# Shaping a minibinder for a peptidylprolyl isomerase

The target is a eukaryotic peptidylprolyl isomerase: MALNISTELGVIRLRLRPDAAPETASYISRAAAAGAYDGTSFYRSDFVIQCGLHGSGKPNPLGVDLKVNETALHQRVSNARGTAAVAHWDVPDCGNTEFFINLGANSHLDAAYGGYCVFACVEDDASFAVVDQIAEAVKQRSKVAIQSITVS

The starting binder: MSRETVRRIIEEVFRELDPEGSEEELEEFVNFVLKALMLGYPSTEEDLEASAFILYENWKEARQ

Predicted starting complex, target first:
């Protein structure tokens, strides 16, 4: 099962990892299927690219935050290049719809604040190329809109 | 990057893009950007500036 993130620069396919994070993968998939990310953007590019509802004016269609951090509960997956993880503040179980894709090996994220829980990974080279294009565009101050995220 | 440096950069971006913005709006925007930095601060000042520029557009749109 995969998430398909459609942008004007192309599509990122994320292979879901329910072996690593079943509830997290389910939460993000349900938010996407409900249209949560439509018209939102990637707004951060440094050691990750990050997106979510922050600043979108859109409500979270699920009506609840993800209250579990699955980082250490199942199959451990490091924040390696191409993995996707839920963003959160300095409390490990305060995640919601915000997620990021690692642009490199960011293993310091595996333990910081209880860990940043990996729930998916980039599926193919075409998707990696789109990730890198988004990362460059955002660094050059170009907003990259998410047209939709679909589940397949 | 220190918290003080991060805040200064965000303020500079606001003043460039919204030179007549109030002190209350500046503080609101600073908090809006800081809330987005959920993985720690960007690696470079340029990366922070780029994110702040994009987030300013989002912040302005959300207020309309």
């Amino acid at each position: 099962m995969a998430l398909n993130i459609s942008t004007e620069l192309g599509v990122i396919r994320l292979r879901l990892r329910p072996d690593a994070a079943p509830e997290t993968a389910s939460y993000i998939s349900r938010a996407a299927a409900a249209g949560a990310y439509d018209g939102t953007s990637f707004y951060r590019s440094d050691f990750v690219i990050q997106c979510g509802l922050h600043g979108s004016g859109k409500p979270n269609p699920l009506g609840v935050d993800l209250k579990v951090n699955e980082t250490a509960l199942h199959q451990r997956v490091s924040n390696a290049r191409g993995t996707a993880a839920v963003a959160h503040w300095d409390v490990p179980d305060c995640g919601n719809t915000e997620f990021f894709i690692n642009l490199g090996a960011n293993s310091h994220l595996d333990a910081a604040y209880g860990g940043y829980c990996v729930f998916a990974c980039v599926e193919d080279d075409a998707s990696f190329a789109v990730v890198d294009q988004i990362a460059e565009a955002v660094k050059q101050r170009s907003k990259v809109a998410i047209q939709s995220i679909t589940v397949s | 990057m220190s918290r003080e440096t991060v805040r200064r950069i965000i303020e500079e971006v606001f003043r460039e893009l919204d030179p007549e913005g109030s002190e209350e709006e500046l503080e609101e925007f600073v908090n809006f950007v800081l809330k987005a930095l959920m993985l720690g601060y960007p690696s470079t000042e340029e990366d922070l500036e780029a994110s702040a520029f994009i987030l300013y557009e989002n912040w302005k749109e959300a207020r309309q």

All structures and effects on binding here are computed, reflecting how a prediction model judges the interface rather than any measurement.

## Helix 3 and the loop before it

The first mutant is E49Q/L55F. In the binder's helix 3, E49 forms a salt bridge with target R141, and L55 rests on target Y43. Should the binder carry this pair, its predicted affinity will fall sharply. Q49 only grazes R141, and F55 stays on Y43, but binder S51 loses its hydrogen bond to the Y43 backbone. The larger ring may nudge the helix out of place.

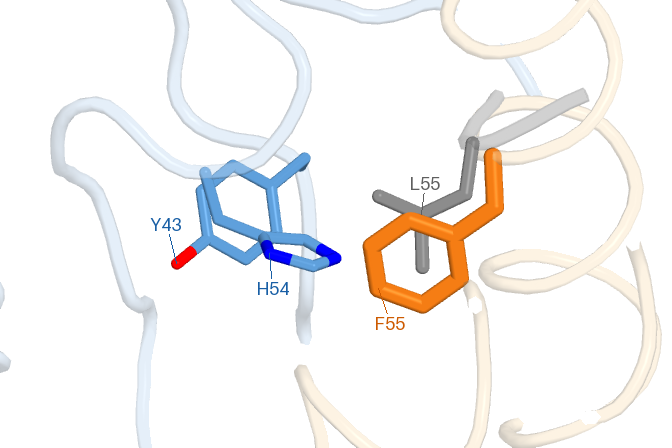
L55F beside target Y43 and H54, with the old side chain gray, the new one orange and target residues blue. In every panel, a dashed line is a polar contact in that particular model; some don't hold up in repeat predictions, and the text doesn't count them.

Next comes L39K/E57D. The binder's loop residue L39 sits in a hydrophobic pocket of target F47, V48, A87, F100 and Y116, while E57 just brushes target K143. Swapped into the parent, still the starting design, these replacements severely impair modelled binding. K39 leaves the pocket for target W89 and Y113 and a salt bridge with D90, probably because burying its charge is costly.

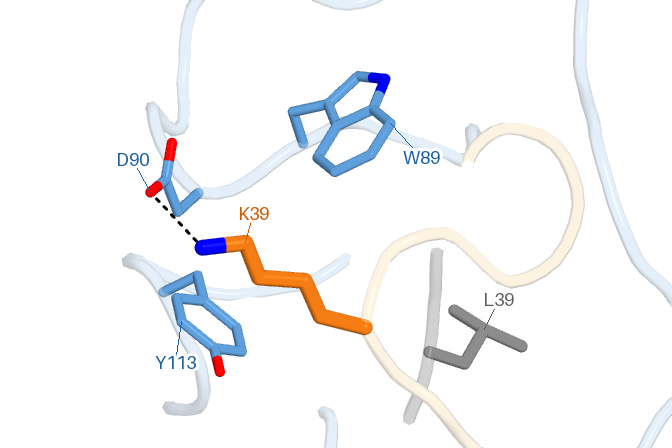
L39K with target W89, D90 and Y113, the old binder laid onto the new pose.

L39S/N58E changes the same leucine along with N58, which hydrogen-bonds to target K143. Under this pair, predicted binding is much worse. S39 hydrogen-bonds to target R44 and Q50 but keeps only F100 of its packing partners. E58 forms a salt bridge with K143 as binder E61 loses its own, so the new charge may add little.

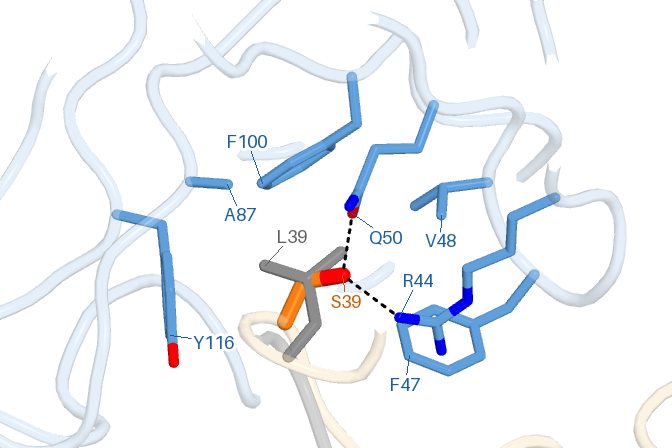
L39S among target R44, F47, V48, Q50, A87, F100 and Y116.

L39G/S51T removes the pocket side chain and alters the serine bonded to the target's Y43 backbone. The binder's computed affinity holds steady. G39 makes a backbone hydrogen bond to target Y116, T51 leans on target R44, and the backbones of binder A36 and M38 also bond to R44. These contacts may make up for the missing leucine.

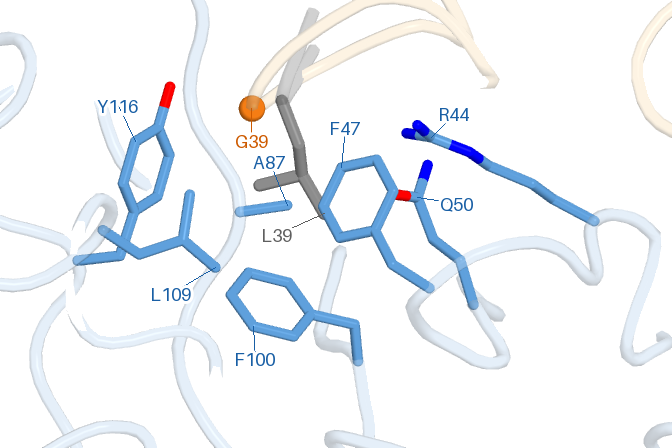
L39G with target R44, F47, Q50, A87, F100, L109 and Y116.

## Helix 2 and the hydrophobic pocket

In helix 2, L34R/A36G replaces a leucine that skims target W89 and an alanine lying against target Y43 and H54. The predicted verdict is neutral for binding. R34 remains peripheral, while G36 keeps a backbone hydrogen bond to target Q50 and adds one to H54, perhaps offsetting the lost methyl group.

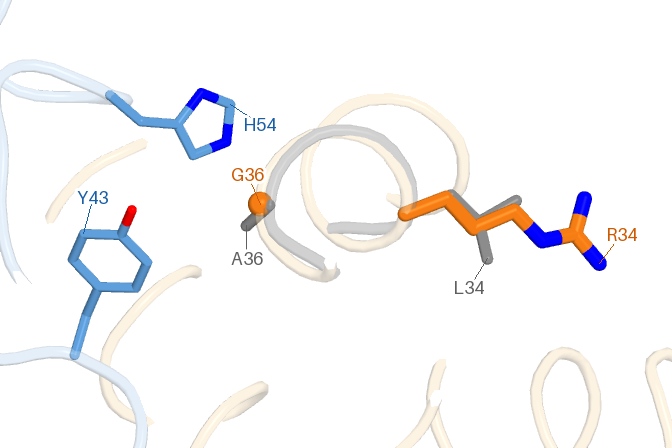
A36G and L34R, shown with target Y43 and H54.

L39I/N58A revisits the pocket leucine and the asparagine bonded to target K143. Should the binder carry both, its affinity is expected to stay about level. I39 reaches the same pocket residues as leucine, as suits a hydrophobic side chain of equal size. A58 settles on target G55, and both its own bond to K143 and that of binder E61 disappear, apparently at little cost.

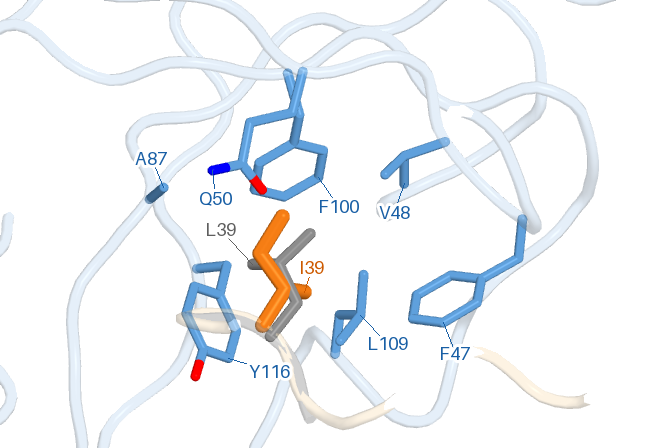
L39I among target F47, V48, Q50, A87, F100, L109 and Y116.

L39Y/L55V changes the leucines in the pocket and on target Y43. Placed in the parent, the pair badly impairs predicted binding. The model cannot place this mutant reliably, so its contacts offer no explanation. Tyrosine may be too bulky for the pocket, or valine too short for Y43.

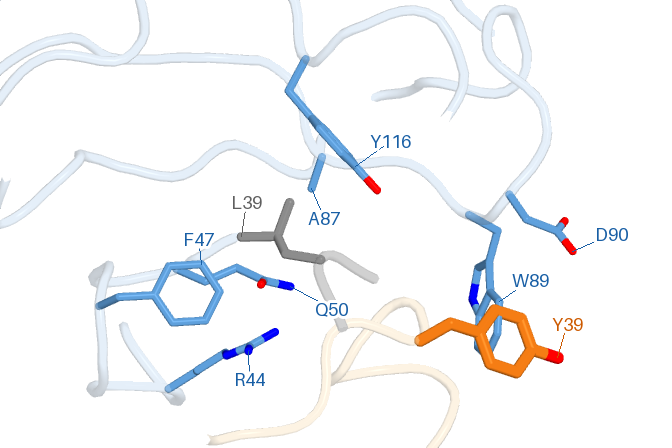
L39Y laid onto the parent's pose, with target R44, F47, Q50, A87, W89, D90 and Y116.

A36R/E57L replaces the alanine against target Y43 and H54 and the glutamate at the fringe of target K143. Under these replacements, modelled binding is worse. L57 finds no stable partner. R36 still meets Y43 and hydrogen-bonds to H54, but binder F32 and M38 lose their backbone bonds to target H54 and Y116, respectively. Fitting in the long, charged side chain may disturb its neighbors.

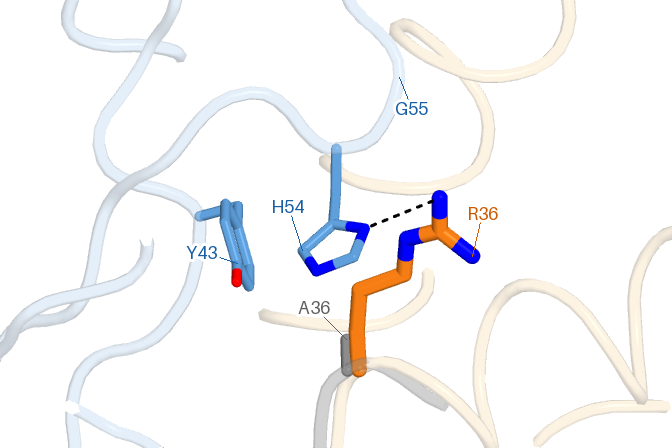
A36R beside target Y43, H54 and G55.

## The target's R141–K143 loop

L34I/I54E alters the leucine near target W89 and an isoleucine nestled among target Y43, V138, R141, S142 and K143. The binder's predicted affinity drops steeply. I34 stays marginal. E54 touches Y43 and R141 and bonds to the S142 backbone, but leaves V138 and K143, while binder S51 and N58 lose their hydrogen bonds. Despite the positive charges nearby, this spot seems to need a hydrophobic side chain.

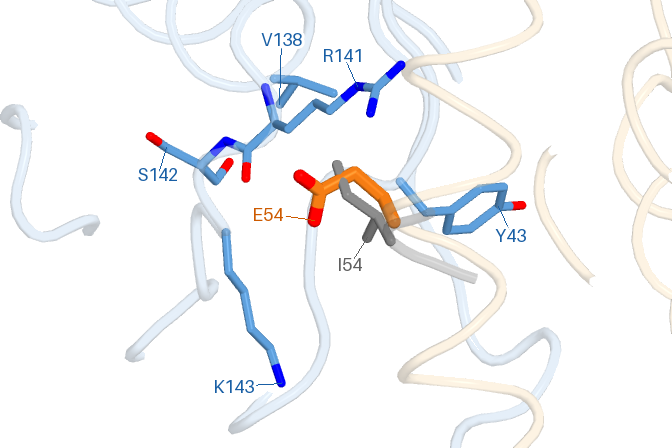
I54E with target Y43, V138, R141, S142 and K143.

E49R/N58Q changes the binder's partners for target R141 and K143. The computed effect on binding is neutral. R49 gives up the salt bridge, while Q58 lies along K143 and hydrogen-bonds to target S41 and the H54 backbone. The bridge thus looks dispensable, which points to L55F as the likelier problem in the first mutant.

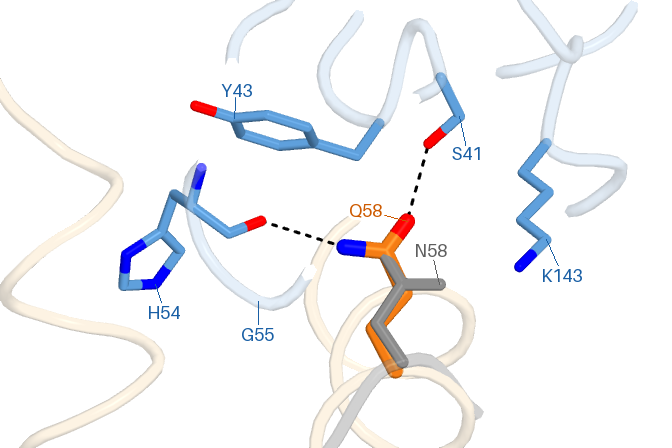
N58Q with target S41, Y43, H54, G55 and K143.

## The binder's loop and its flanks

M38P/L39G replaces the pocket leucine and its neighbor M38, which spreads over target A87, H88, W89 and E98 and bonds through its backbone to Y116. Should the binder carry this pair, its predicted affinity will plunge. P38 retains only W89 of that patch, with a backbone bond to target R44, and G39 bonds to Y116. Since L39G was tolerated beside S51T, proline's rigidity or the loss of both large side chains may be responsible.

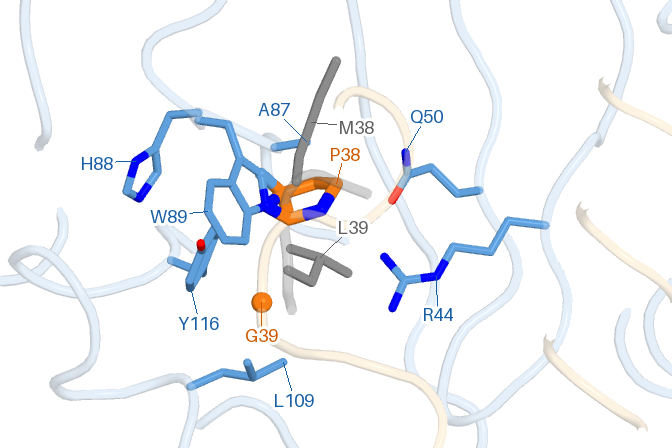
M38P and L39G with target R44, Q50, A87, H88, W89, L109 and Y116.

L34Q/N58S again changes the leucine skimming target W89 and the asparagine bonded to target K143. Swapped into the parent, the pair leaves modelled binding essentially unchanged. Q34 hardly reaches the target, S58 rests on target G55, and binder E61 loses its salt bridge. As with N58A, polar links to K143 appear optional.

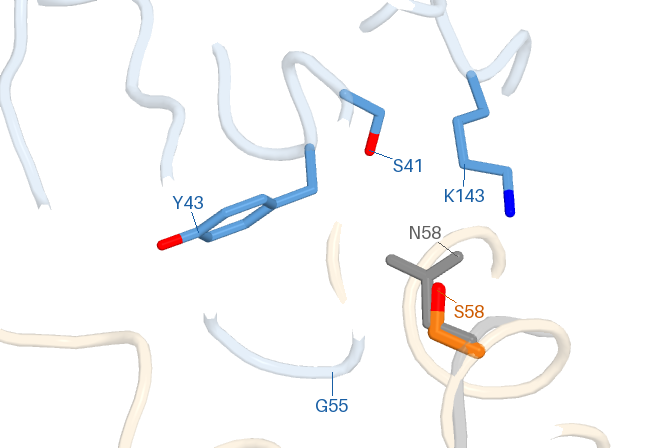
N58S with target S41, Y43, G55 and K143.

L34K/L39H pairs that same outlying position with the pocket leucine. Under this combination, predicted binding is worse. K34 stays at the edge. H39 touches target F47, F100 and Y116 and hydrogen-bonds to Q50, but misses V48 and A87. A flat, polar ring probably suits the pocket less well than leucine.

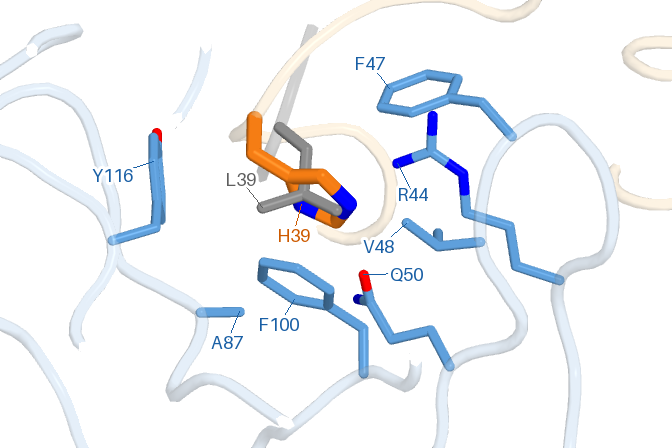
H39 from L39H among target R44, F47, V48, Q50, A87, F100 and Y116.

## Target R141 and the H54–G57 stretch

L34M/F53E replaces the leucine near target W89 and a helix 3 phenylalanine lying on target R141. The binder's predicted affinity rises, and this mutant becomes the parent. E53 keeps the packing and adds a salt bridge to R141, while binder F32 shifts from target H54 toward G57. With M34 still barely in contact, charge pairing is the likelier cause, though neither replacement is tested alone.

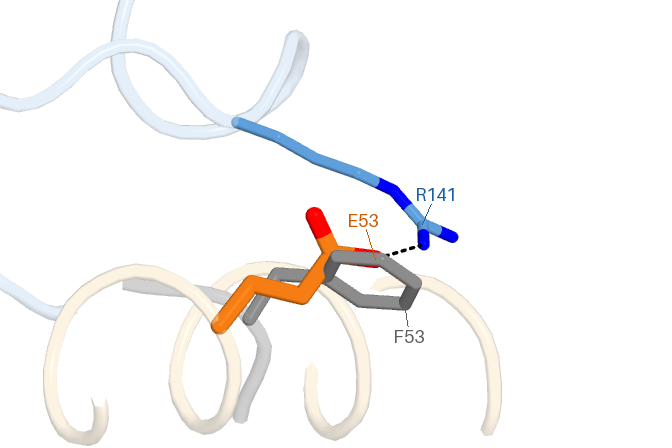
F53E beside target R141.

In the new parent, L39G/P42L removes the leucine on target F47, V48, F100 and Y116 and a loop proline that grazes target R44 and D46. The prediction is strongly destabilizing for binding. G39 makes only faint contact, and L42 reaches target H108. Unlike in the S51T mutant, G39 gains no bond to Y116, and losing proline may also loosen the loop.

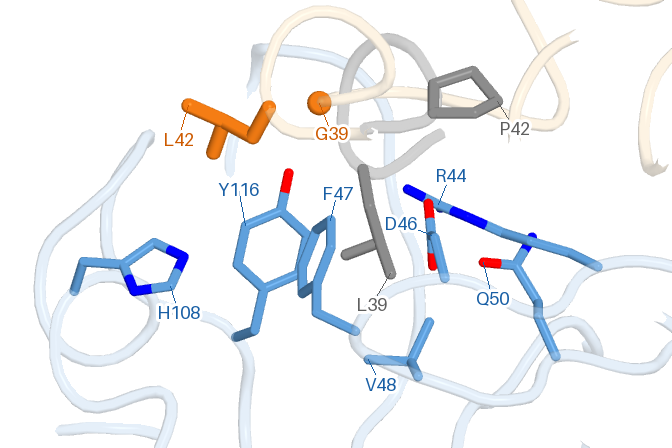
L39G and P42L with target R44, D46, F47, V48, Q50, H108 and Y116.

F32W/A36R enlarges the helix 2 residues that rest on target G55 and G57 and on target Y43, respectively. Should the binder carry both, its computed affinity will fall a long way. W32 only skims the surface, and R36 leaves Y43 for target H54 and G55. Two large side chains may crowd this stretch.

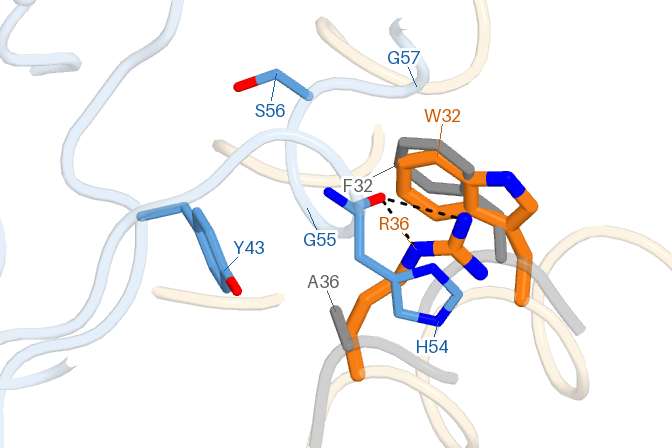
A36R and F32W with target Y43, H54, G55, S56 and G57.

F32Q/L37I changes the same phenylalanine and a leucine lightly touching target R44 and W89. Introduced into the parent, the pair greatly impairs predicted binding. Q32 trades packing for a hydrogen bond to the target's G55 backbone, and I37 presses on R44. Binder M38 pulls away from target H54, A87 and H88, suggesting a shift at the end of helix 2 that either replacement could cause.

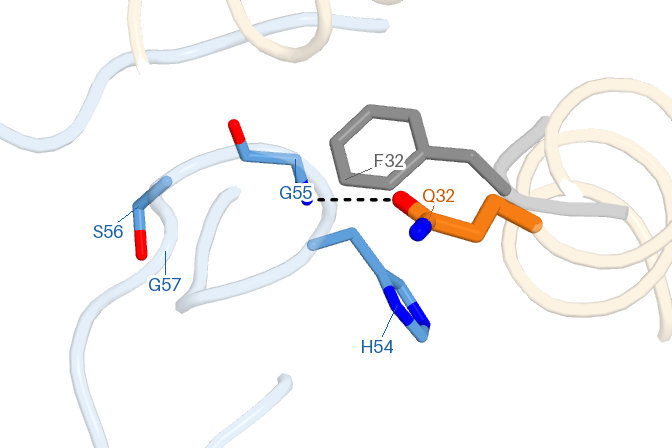
F32Q beside target H54, G55, S56 and G57.

A36L/M38G replaces the alanine on target Y43 and the methionine covering target H54, A87, H88, W89 and E98. Under this pair, modelled binding is better, and the mutant becomes the parent. L36 spans target Y43, G55 and E98, G38 keeps the backbone bond to target Y116, and binder L37 packs on target R44. Leucine may be using room that methionine vacates, so the replacements could depend on each other.

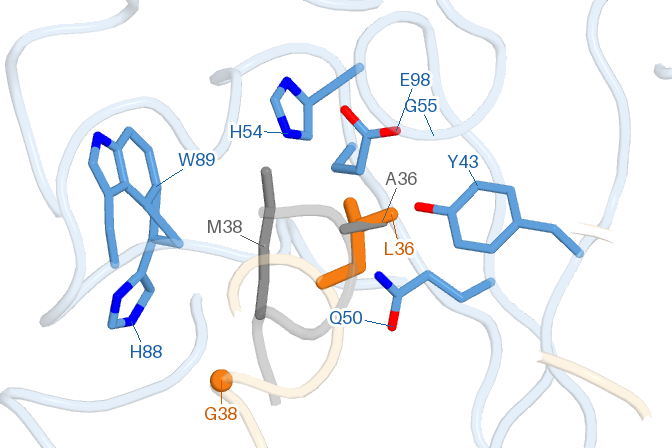
M38G and A36L with target Y43, Q50, H54, G55, H88, W89 and E98.

F32R/L39M changes the phenylalanine, now on target H54 and G55, and the pocket leucine, which now also reaches target L109. The binder's expected affinity holds steady, and the parent is kept. M39 matches leucine's contacts, as a flexible hydrophobic side chain plausibly can. R32 bonds to the H54 backbone, while binder G38 loses its bond to target Y116. An aromatic ring at 32 is evidently not essential here.

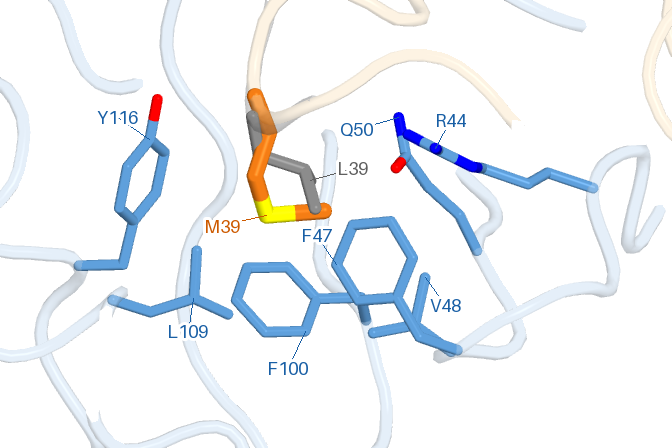
L39M among target R44, F47, V48, Q50, F100, L109 and Y116.

## The whole interface

The best design carries L34M/A36L/M38G/F53E. It is predicted to bind better than the starting binder, with a confidently modelled interface.

Its sequence: MSRETVRRIIEEVFRELDPEGSEEELEEFVNFVMKLLGLGYPSTEEDLEASAEILYENWKEARQ

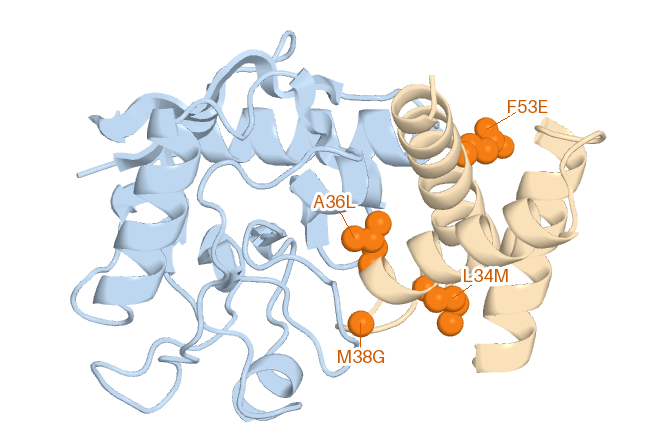
The final complex, with the target pale blue, the binder pale orange and side chains that differ from the start as orange spheres.

The predictions favor a medium-sized, nonpolar side chain at binder position 39, where leucine, isoleucine or methionine fills the pocket around target F47, V48, F100 and Y116. Mutants with lysine, serine, histidine or tyrosine there all fare worse, and glycine is tolerated only alongside S51T. Around target Y43, they favor keeping binder I54 and L55, and placing leucine at 36 together with glycine at 38. Backbone hydrogen bonds from this part of the binder to target Q50, R44 and Y116 accompany that packing.

Facing target R141, the predictions favor glutamate at binder position 53, but not at the neighboring hydrophobic position 54. Positions 34 and 49 look permissive, and 58 accepts alanine, serine or glutamine. Arginine at 36, proline at 38, leucine at 42, and tryptophan or glutamine at 32 appear only in mutants with weaker predicted binding. They are best avoided, bearing in mind that each arrives with a second replacement that may share the blame.